Stepwise changes to an antibody Fv directed at citrate lyase acyl carrier protein

The starting design was an antibody Fv that sat mainly against a helical stretch of its target, a bacterial citrate lyase acyl carrier protein. All structures were computed rather than measured, as was each verdict on whether a change strengthened, weakened or preserved binding.

Target sequence: MEILNNAIAGTLESSDAQVQVFPQKGELNIHVESSVMNQYGRQIKLTAENTLKQLGVTEGKLIIIDKGALECTLKARIECAVFRSCGQSETNIPWEVL

Starting design: VH: QVQLVQSGAEVKKPGASVKVSCRASGYTITDYDMHWVRQAPGQGLEWMGWSIPRNGDTNYTQKFQGRVTLTTDTSINTAYMELSRLRPDDTAVYYCARELWSRSGSTYLDPWGQGTLVTVSS VL: QSVLTQPPSASGSPGQSVTISCTGTSNDNGKMSSVSWYQHHPGKAPKLMIYEDSQRASGVPDRFSGSKSGNTASLTVSGLQAEDEADYYCNSEKSVSTEVFGGGTKLTVL

Computed backbone of the complex, before any changes:
């Protein structure tokens, strides 16, 4: 999949994460902000990198604002933001990646 | 006072393994992530990898994948770096360093351990 | 930044200023990741000097300053003193989960 447009998923509420995605050529950049950066920042980045790898995303920019999301919640928000960013509709969703 | 205190110098033969310890004091090791960096004689600093002591996750450079193992014993607040199948060009000073995050989401290393010289020779 | 390039040496006289550069290789639009700088005296632990491009670590004198413009980060040491003679390394993210150091710059105080 490719990040072709700006998109957003998730909220800034407790136990959630907001994920913004932006088109960017030539590199993958993941910026993380969290209330528990030292304790969880590296794991959040790893989860994001692995999720993008599973989706076949090799370039783009993500901004992740974590408010204590579980790993499964963060993964879902990243997936949703990426799907929204590539203009995917219900009929175009790559089911084998989900 | 936050400190990382490493185990003493070691002399090894090619083909052996070495396990360097890094004891954290002044903080709980599971609250921060740990990096390992080495410096061979006449060379610069070379990043080897990081570990997440809280859950055991690790990441290594491709150069060390399959030979390096980073572990943590949280009961004694100590991180370990094990390097196997040693070669003479693994002769280096090995450092542990604690990862910090800035408010804006950047990472940096503070403090560093004092270093452990590992000499690999026949 | 897959590679960070530093000059192998730099020098200045006491009281002068010296600037050490750190240039990335993988950026078409000057989007260099955040850079930290480490001072290393042989036989001692490396010491954090600058993080987040320009923030001085606790206890670092204000004669050490960092900046970043485009794909190049700079460490400037003003008012050079004998104890500033050391190796200096820049560090930045190589990829999302990996790090890289520059080759290091030996600073000599003449």
């Amino acid at each position: 999949m490719e990040i072709l447009n700006n998109a957003i998923a998730g909220t800034l509420e407790s136990s959630d994460a907001q994920v913004q995605v932006f088109p960017q050529k030539g590199e993958l950049n993941i910026h993380v902000e969290s209330s528990v950066m030292n304790q969880y920042g590296r794991q959040i980045k790893l989860t994001a990198e692995n999720t993008l790898k599973q989706l076949g995303v090799t370039e783009g920019k993500l901004i992740i604002i974590d408010k204590g999301a579980l790993e499964c919640t963060l993964k879902a928000r990243i997936e949703c933001a990426v799907f929204r960013s590539c203009g995917q509709s219900e009929t175009n969703i790559p089911w084998e990646v989900l | 006072q936050v400190q990382l205190v490493q185990s003493g110098a070691e002399v090894k033969k090619p083909g052996a393994s070495v396990k360097v310890s890094c004891r954290a004091s002044g903080y709980t090791i599971t609250d921060y992530d740990m990096h390992w960096v080495r410096q061979a004689p006449g060379q610069g600093l070379e990043w080897m990898g990081w570990s997440i002591p809280r859950n055991g996750d690790t990441n290594y450079t491709q150069k060390f994948q399959g030979r390096v193992t980073l572990t943590t014993d949280t009961s004694i607040n100590t991180a370990y770096m094990e390097l196997s199948r040693l070669r003479p060009d693994d002769t280096a000073v090995y450092y542990c360093a604690r990862e910090l995050w800035s408010r804006s989401g950047s990472t940096y290393l503070d403090p560093w351990g004092q270093g452990t010289l590992v000499t690999v020779s026949s | 930044q897959s590679v960070l390039t530093q000059p192998p040496s730099a020098s200045g006289s006491p009281g002068q200023s010296v600037t050490i550069s750190c240039t990335g290789t993988s950026n078409d639009n000057g989007k260099m990741s955040s850079v930290s700088w480490y001072q290393h005296h042989p036989g001692k632990a490396p010491k954090l000097m600058i993080y987040e491009d320009s923030q001085r670590a606790s206890g670092v004198p204000d004669r050490f300053s960092g900046s970043k413009s485009g794909n190049t980060a700079s460490l400037t040491v003003s008012g050079l003193q004998a104890e500033d003679e050391a190796d200096y390394y820049c560090n930045s993210e190589k990829s999302v989960s990996t790090e890289v150091f520059g080759g290091g710059t030996k600073l000599t105080v003449l």

Numbering is sequential along each chain, not by an antibody scheme. Binder residues carry their chain name, and their contact partners always belong to the target. Target R42 lay at the centre, flanked by heavy-chain W50, I52 and W101 and paired with E99 of both chains. The heavy-chain CDR-H2 loop covered target Q39, Y40 and Q43, while light-chain CDR-L3 reached K45 and E49. Each step was compared with the reference, the best design up to that point.

Step 1 combined heavy-chain G105A, in CDR-H3, with light-chain E93V. The glycine had grazed V32 and M37, and the glutamate had formed a salt bridge with K45. Predicted binding strength seemed far lower than for the reference, and no reliable pose emerged. Valine cannot pair with a lysine, which may have mattered, but neither change was tested alone.

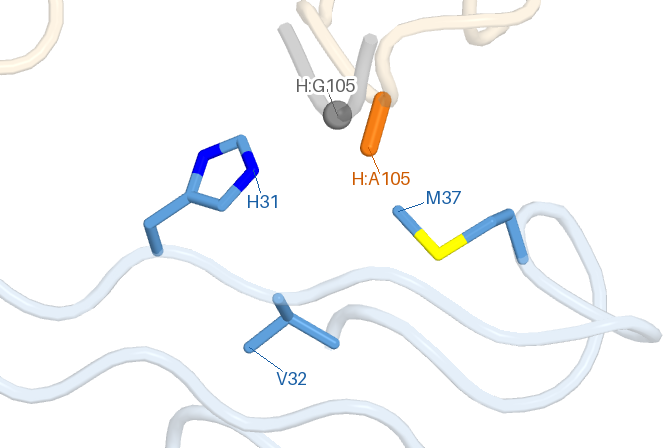
Heavy-chain G105A on the reference pose near target H31, V32 and M37, with the old side chain gray, the new one orange and target residues blue. Only one of the repeated predictions is pictured each time, with dashes for its possible hydrogen bonds; the text follows the consensus of the predictions, so the two can differ.

Step 2 made heavy-chain Y32T, W50L, W101F and S104F. The tyrosine had rested on N38, the first tryptophan on R42 and L46, and the second across M37, N38, G41, R42 and K45; the serine had brushed H31. It would seem that these changes left predicted affinity much lower. The pose shifted, and although heavy-chain T32 hydrogen-bonded to the N38 backbone and F104 met E33, heavy-chain L50 scarcely reached R42 and I52 lost both R42 and Q43. Removing the broad ring at heavy-chain position 50 plausibly loosened the packing around the arginine.

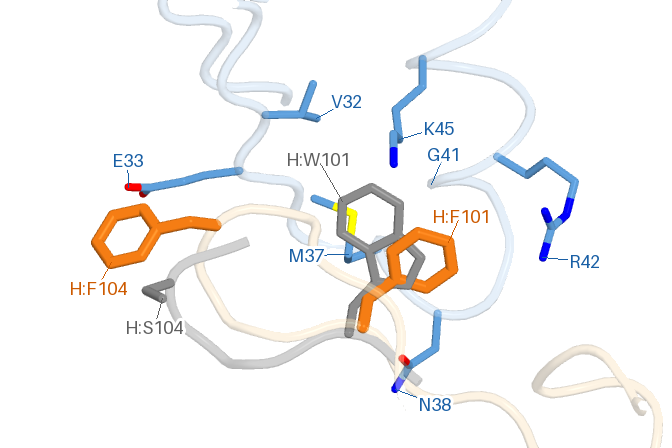
Heavy-chain W101F and S104F with target V32, E33, M37, N38, G41, R42 and K45.

Step 3 introduced heavy-chain D31E and N55K with light-chain E99L. The aspartate had lain lightly against N38 and Q39, the asparagine had hydrogen-bonded to Q43, and the glutamate had paired with R42. Computed affinity decreased sharply relative to the reference, and the complex could not be modelled with confidence. Polar contacts were at stake, but the structures offered no clear explanation.

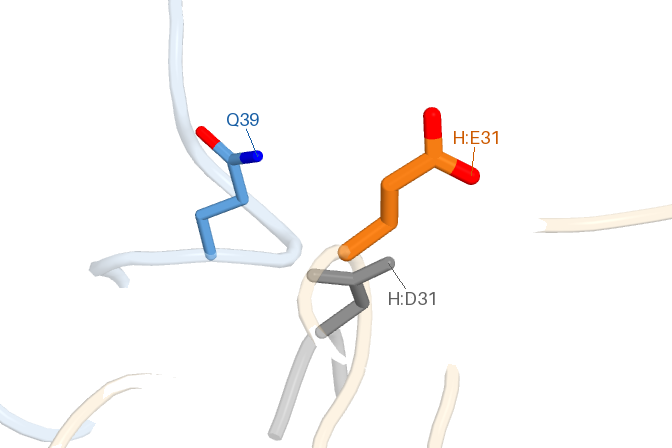
Heavy-chain D31E beside target Q39.

Step 4 comprised heavy-chain D31Y, H35N, W50Y and T107D. Only the tryptophan had packed firmly, against R42 and L46; the aspartate had skirted N38 and Q39, and the histidine and threonine had just reached R42. This binder was predicted to engage the target far less tightly than the reference, with no dependable pose. As in step 2, heavy-chain W50 had been replaced, suggesting that its large ring was useful, though other changes accompanied it both times.

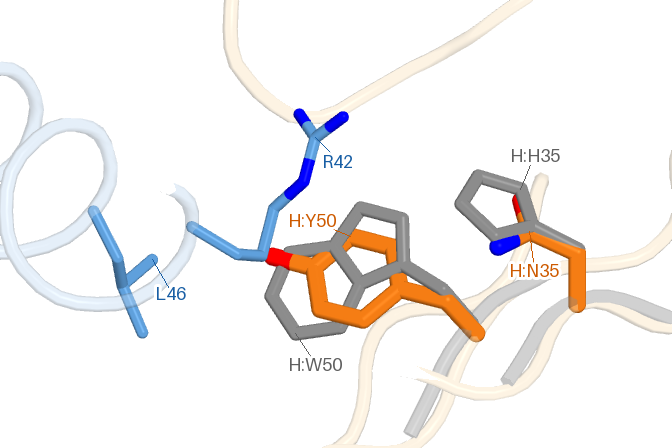
Heavy-chain W50Y and H35N on the reference pose, with target R42 and L46.

Step 5 made heavy-chain Y32H, R54H and L100T. The tyrosine had packed against N38, which the leucine only grazed, and the arginine had lain on Y40 while hydrogen-bonding to Q43 and the Q39 backbone. Modelled binding strength seemed lower than for the reference. Heavy-chain H32 still met N38, and H54 retained Q39 and Y40 but not Q43. Further away, heavy-chain D57 left L46, light-chain V96 left I30, and light-chain E93 lost its bridge to K45. These distant losses may have outweighed new hydrogen bonds from the CDR-H1 backbone to Q39.

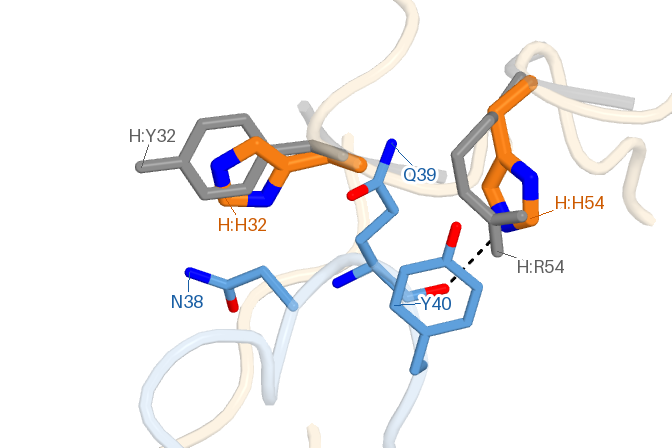
Heavy-chain R54H and Y32H with target N38, Q39 and Y40, the old binder overlaid on the new pose.

Step 6 joined heavy-chain D33Q and W101M to light-chain V96R and S97W. The aspartate had bordered N38 and R42, and the tryptophan had covered the helix from M37 to K45. The valine had nestled among L28, I30, K45 and E49, and the serine had hydrogen-bonded to E49. The set appeared to leave predicted affinity far lower, and no credible pose was found. An arginine beside target K45 and aliphatic side chains may have fitted poorly, as may a tryptophan in place of a small hydrogen-bond donor.

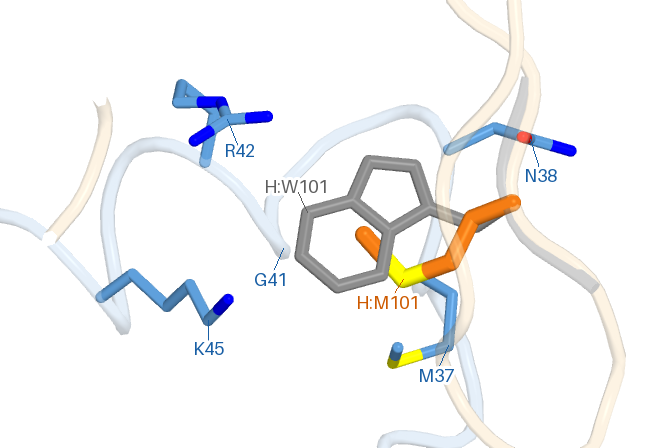
Heavy-chain W101M on the reference pose, with target M37, N38, G41, R42 and K45.

Step 7 made heavy-chain D31Y, D33F and R54Y with light-chain V96L. The aspartates had sat at the fringe of N38, Q39 and R42, the arginine had held Q39, Y40 and Q43, and the valine had filled the patch by L28 and I30. Predicted affinity fell steeply against the reference, and the binder's placement was uncertain. Adding several aromatic rings over a largely polar surface may have crowded it, although no single change could be blamed.

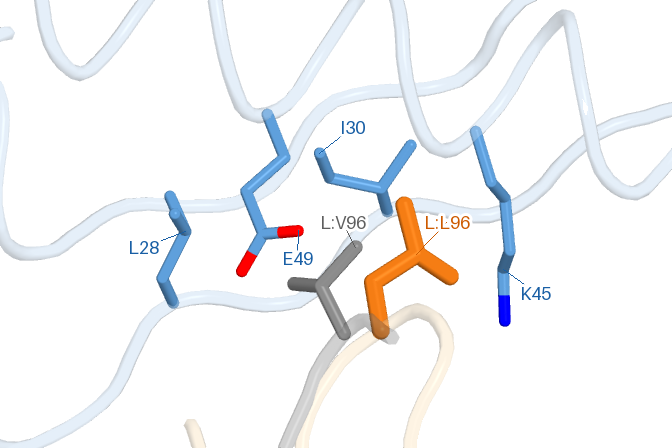
Light-chain V96L on the reference pose, with target L28, I30, K45 and E49.

Step 8 paired heavy-chain W101F, at the tryptophan spanning M37 to K45, with light-chain D28G, at a CDR-L1 residue lacking steady target contact. The binder was expected to engage the target about as tightly as the reference, which was retained. The phenylalanine kept M37, G41, R42 and the backbone hydrogen bond to N38, but no longer packed on N38 or K45; the glycine brushed K25 and G26. The smaller ring apparently supplied the packing that mattered.

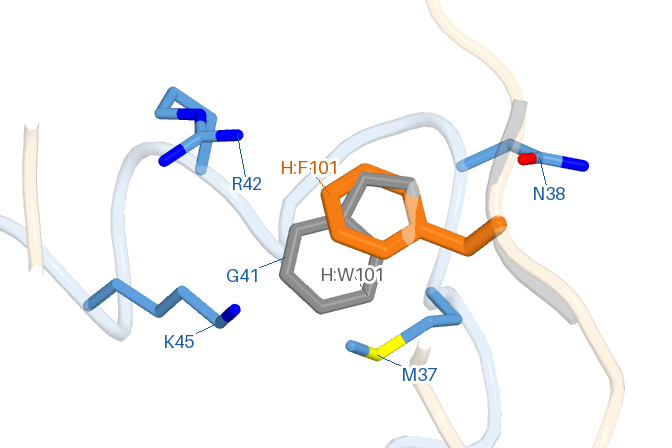
Heavy-chain W101F with target M37, N38, G41, R42 and K45.

Step 9 combined heavy-chain D31E, N55K and G105S. The aspartate had grazed N38 and Q39, the asparagine had hydrogen-bonded to Q43, and the glycine had hovered by V32 and M37. Predicted binding strength seemed higher, and the variant became the reference. The lysine lay along Q43 and formed a salt bridge with E71, the serine hydrogen-bonded to the V32 backbone, and the glutamate remained peripheral. Heavy-chain D33 now packed against R42, while R54 released Q43. The lysine's reach and the serine's hydroxyl probably helped by engaging polar groups on either side of the central helix.

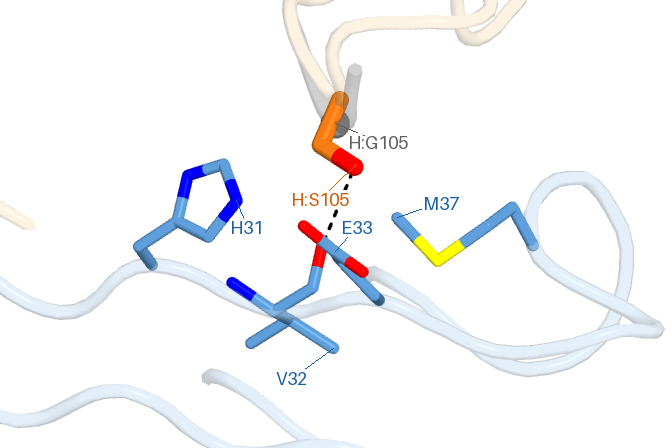
Heavy-chain G105S with target H31, V32, E33 and M37.

Step 10 made heavy-chain S104T and S105K with light-chain S97Y. These serines had, respectively, brushed H31, bonded to the V32 backbone and bonded to E49. It would seem that the changes left computed affinity much lower, without a trustworthy pose. Lysine and tyrosine were perhaps too large for sites where short side chains had made close hydrogen bonds.

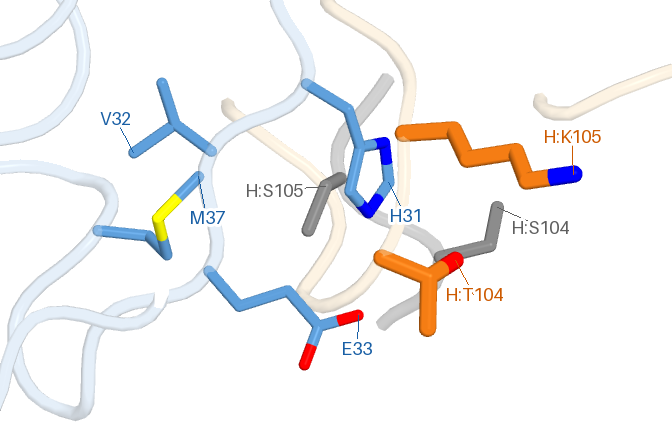
Heavy-chain S105K and S104T on the reference pose, with target H31, V32, E33 and M37.

Step 11 brought together heavy-chain L100N and W101F and light-chain S97T and E99L. The leucine had grazed N38, the tryptophan had covered M37, N38, G41 and R42, the serine had bonded to E49, and the glutamate had paired with R42. Predicted affinity increased, and all four changes were carried forward. The phenylalanine packed much as in step 8, and the threonine kept the E49 bond while adding packing on L46 and E49. The new leucine made no steady contact, but R42 gained hydrogen bonds from heavy-chain T107 and the light-chain V96 backbone, which may have offset the lost salt bridge. All the changes of step 3 were now present, so their effect evidently depended on context.

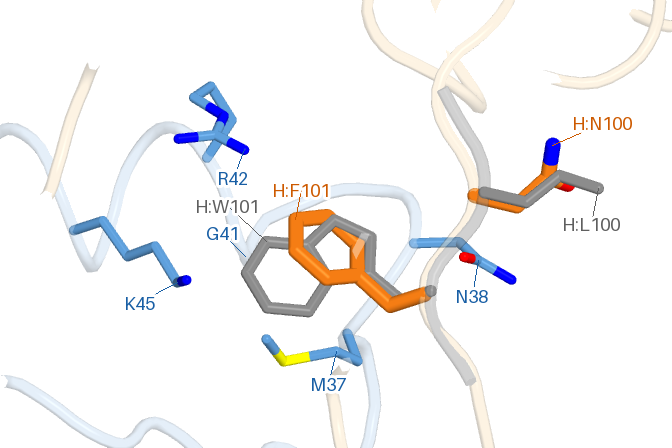
Heavy-chain W101F and L100N with target M37, N38, G41, R42 and K45.

Step 12 made heavy-chain T107S and light-chain T97N. The first threonine had hydrogen-bonded to R42; the second had bonded to E49 and packed against it and L46. This binder was predicted to engage the target more tightly than the reference, and replaced it. The serine barely reached R42, whereas the asparagine hydrogen-bonded to R42, E49 and the K45 backbone and packed on K45. An amide both donates and accepts hydrogen bonds, which suits this mix of charges and made it the likelier source of the gain, though it was not isolated.

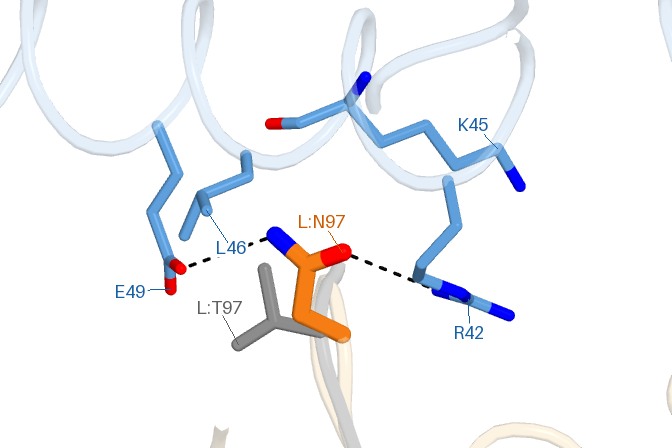
Light-chain T97N with target R42, K45, L46 and E49.

Step 13 made heavy-chain K55N, F101W and S105D with light-chain N97T. The lysine had met Q43 and E71, the phenylalanine M37, N38 and G41, the serine V32 and M37, and the asparagine R42, K45 and E49. Modelled binding strength seemed lower than for the reference. The tryptophan regained its wider footprint, and the aspartate kept the V32 bond and paired with K45. However, the E71 salt bridge vanished, and the threonine hydrogen-bonded only to E49. Those polar losses probably counted for more than the added contacts.

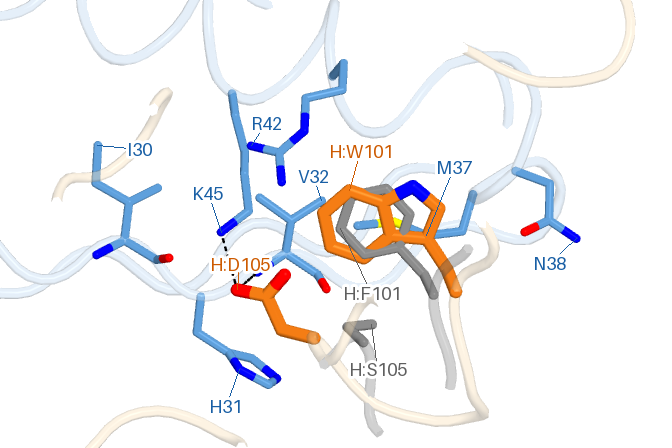
Heavy-chain F101W and S105D with target I30, H31, V32, M37, N38, R42 and K45.

Step 14 comprised heavy-chain T30N, Y32T and K55Y and light-chain N97A. The threonine had skimmed Q39, the tyrosine had rested on N38, the lysine had paired with E71, and the asparagine had linked R42, K45 and E49. The combination appeared to leave predicted affinity far lower, and no pose was well supported. Tyrosine lacks the lysine's charge and alanine has no polar side chain, so the interactions weakened in step 13 were plausibly lost again.

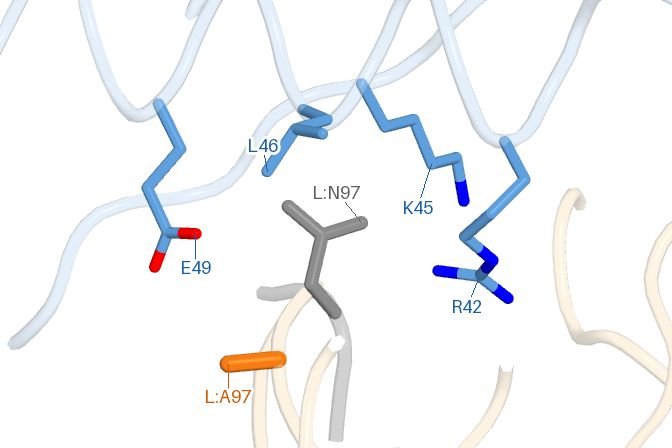
Light-chain N97A on the reference pose, with target R42, K45, L46 and E49.

Step 15 made heavy-chain D33E, D57Y and F101L with light-chain N97S. The aspartates had packed against R42 and L46, respectively, the phenylalanine against M37 and G41, and the asparagine had bonded to R42, K45 and E49. Computed affinity decreased greatly relative to the reference, leaving the pose unresolved. As with methionine in step 6, a non-aromatic residue at heavy-chain position 101 may have covered the helix poorly, though the other changes could equally have been responsible.

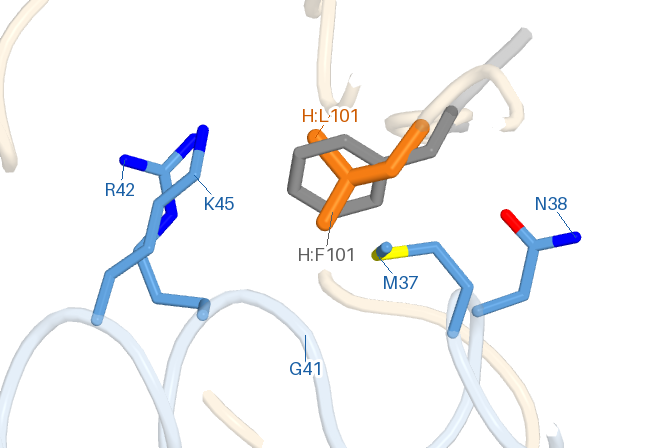
Heavy-chain F101L with target M37, N38, G41, R42 and K45.

Step 16 paired heavy-chain R54K and E99L. The arginine had packed on Q39 and Y40 and bonded to the Q39 backbone, and the glutamate had formed a salt bridge with R42. The binder was predicted to engage the target far less tightly than the reference, with no reliable pose. With its light-chain counterpart already gone, losing this glutamate probably left R42 without a salt bridge; lysine also lacks arginine's flat packing face.

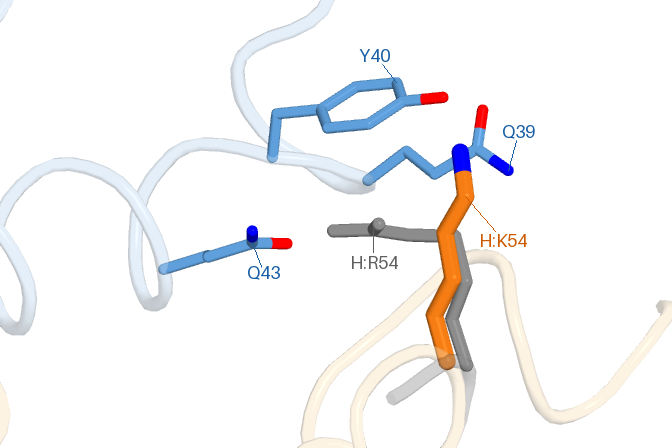
Heavy-chain R54K on the reference pose, with target Q39, Y40 and Q43.

The best design overall came from step 12. It had a confidently modelled interface and was predicted to bind far better than the start, from which it differed by heavy-chain D31E, N55K, L100N, W101F, G105S and T107S and light-chain S97N and E99L.

Final design: VH: QVQLVQSGAEVKKPGASVKVSCRASGYTITEYDMHWVRQAPGQGLEWMGWSIPRKGDTNYTQKFQGRVTLTTDTSINTAYMELSRLRPDDTAVYYCARENFSRSSSSYLDPWGQGTLVTVSS VL: QSVLTQPPSASGSPGQSVTISCTGTSNDNGKMSSVSWYQHHPGKAPKLMIYEDSQRASGVPDRFSGSKSGNTASLTVSGLQAEDEADYYCNSEKSVNTLVFGGGTKLTVL

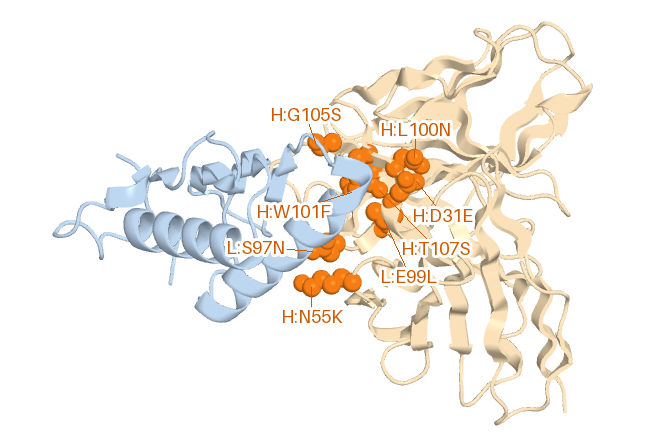
The final complex, with the target pale blue, the binder pale orange and side chains that differ from the start as orange spheres.

Although every step changed several residues at once, the predictions favored a binder that surrounded target R42, with heavy-chain E99 supplying a counter-charge and heavy-chain D33, W50 and I52 the packing. They favored an aromatic ring at heavy-chain 101 over M37 and G41, where phenylalanine sufficed, with heavy-chain Y32 on N38 and R54 on Q39 and Y40. Toward the edges, they favored a long cation at heavy-chain 55 for E71, a small hydroxyl at heavy-chain 105 for the V32 backbone, a compact hydrophobe at light-chain 96 for L28 and I30, and an amide at light-chain 97 linking R42, K45 and E49. They disfavored combinations that replaced heavy-chain W50, removed the remaining salt bridge to R42, or put bulky side chains where short polar ones had fitted.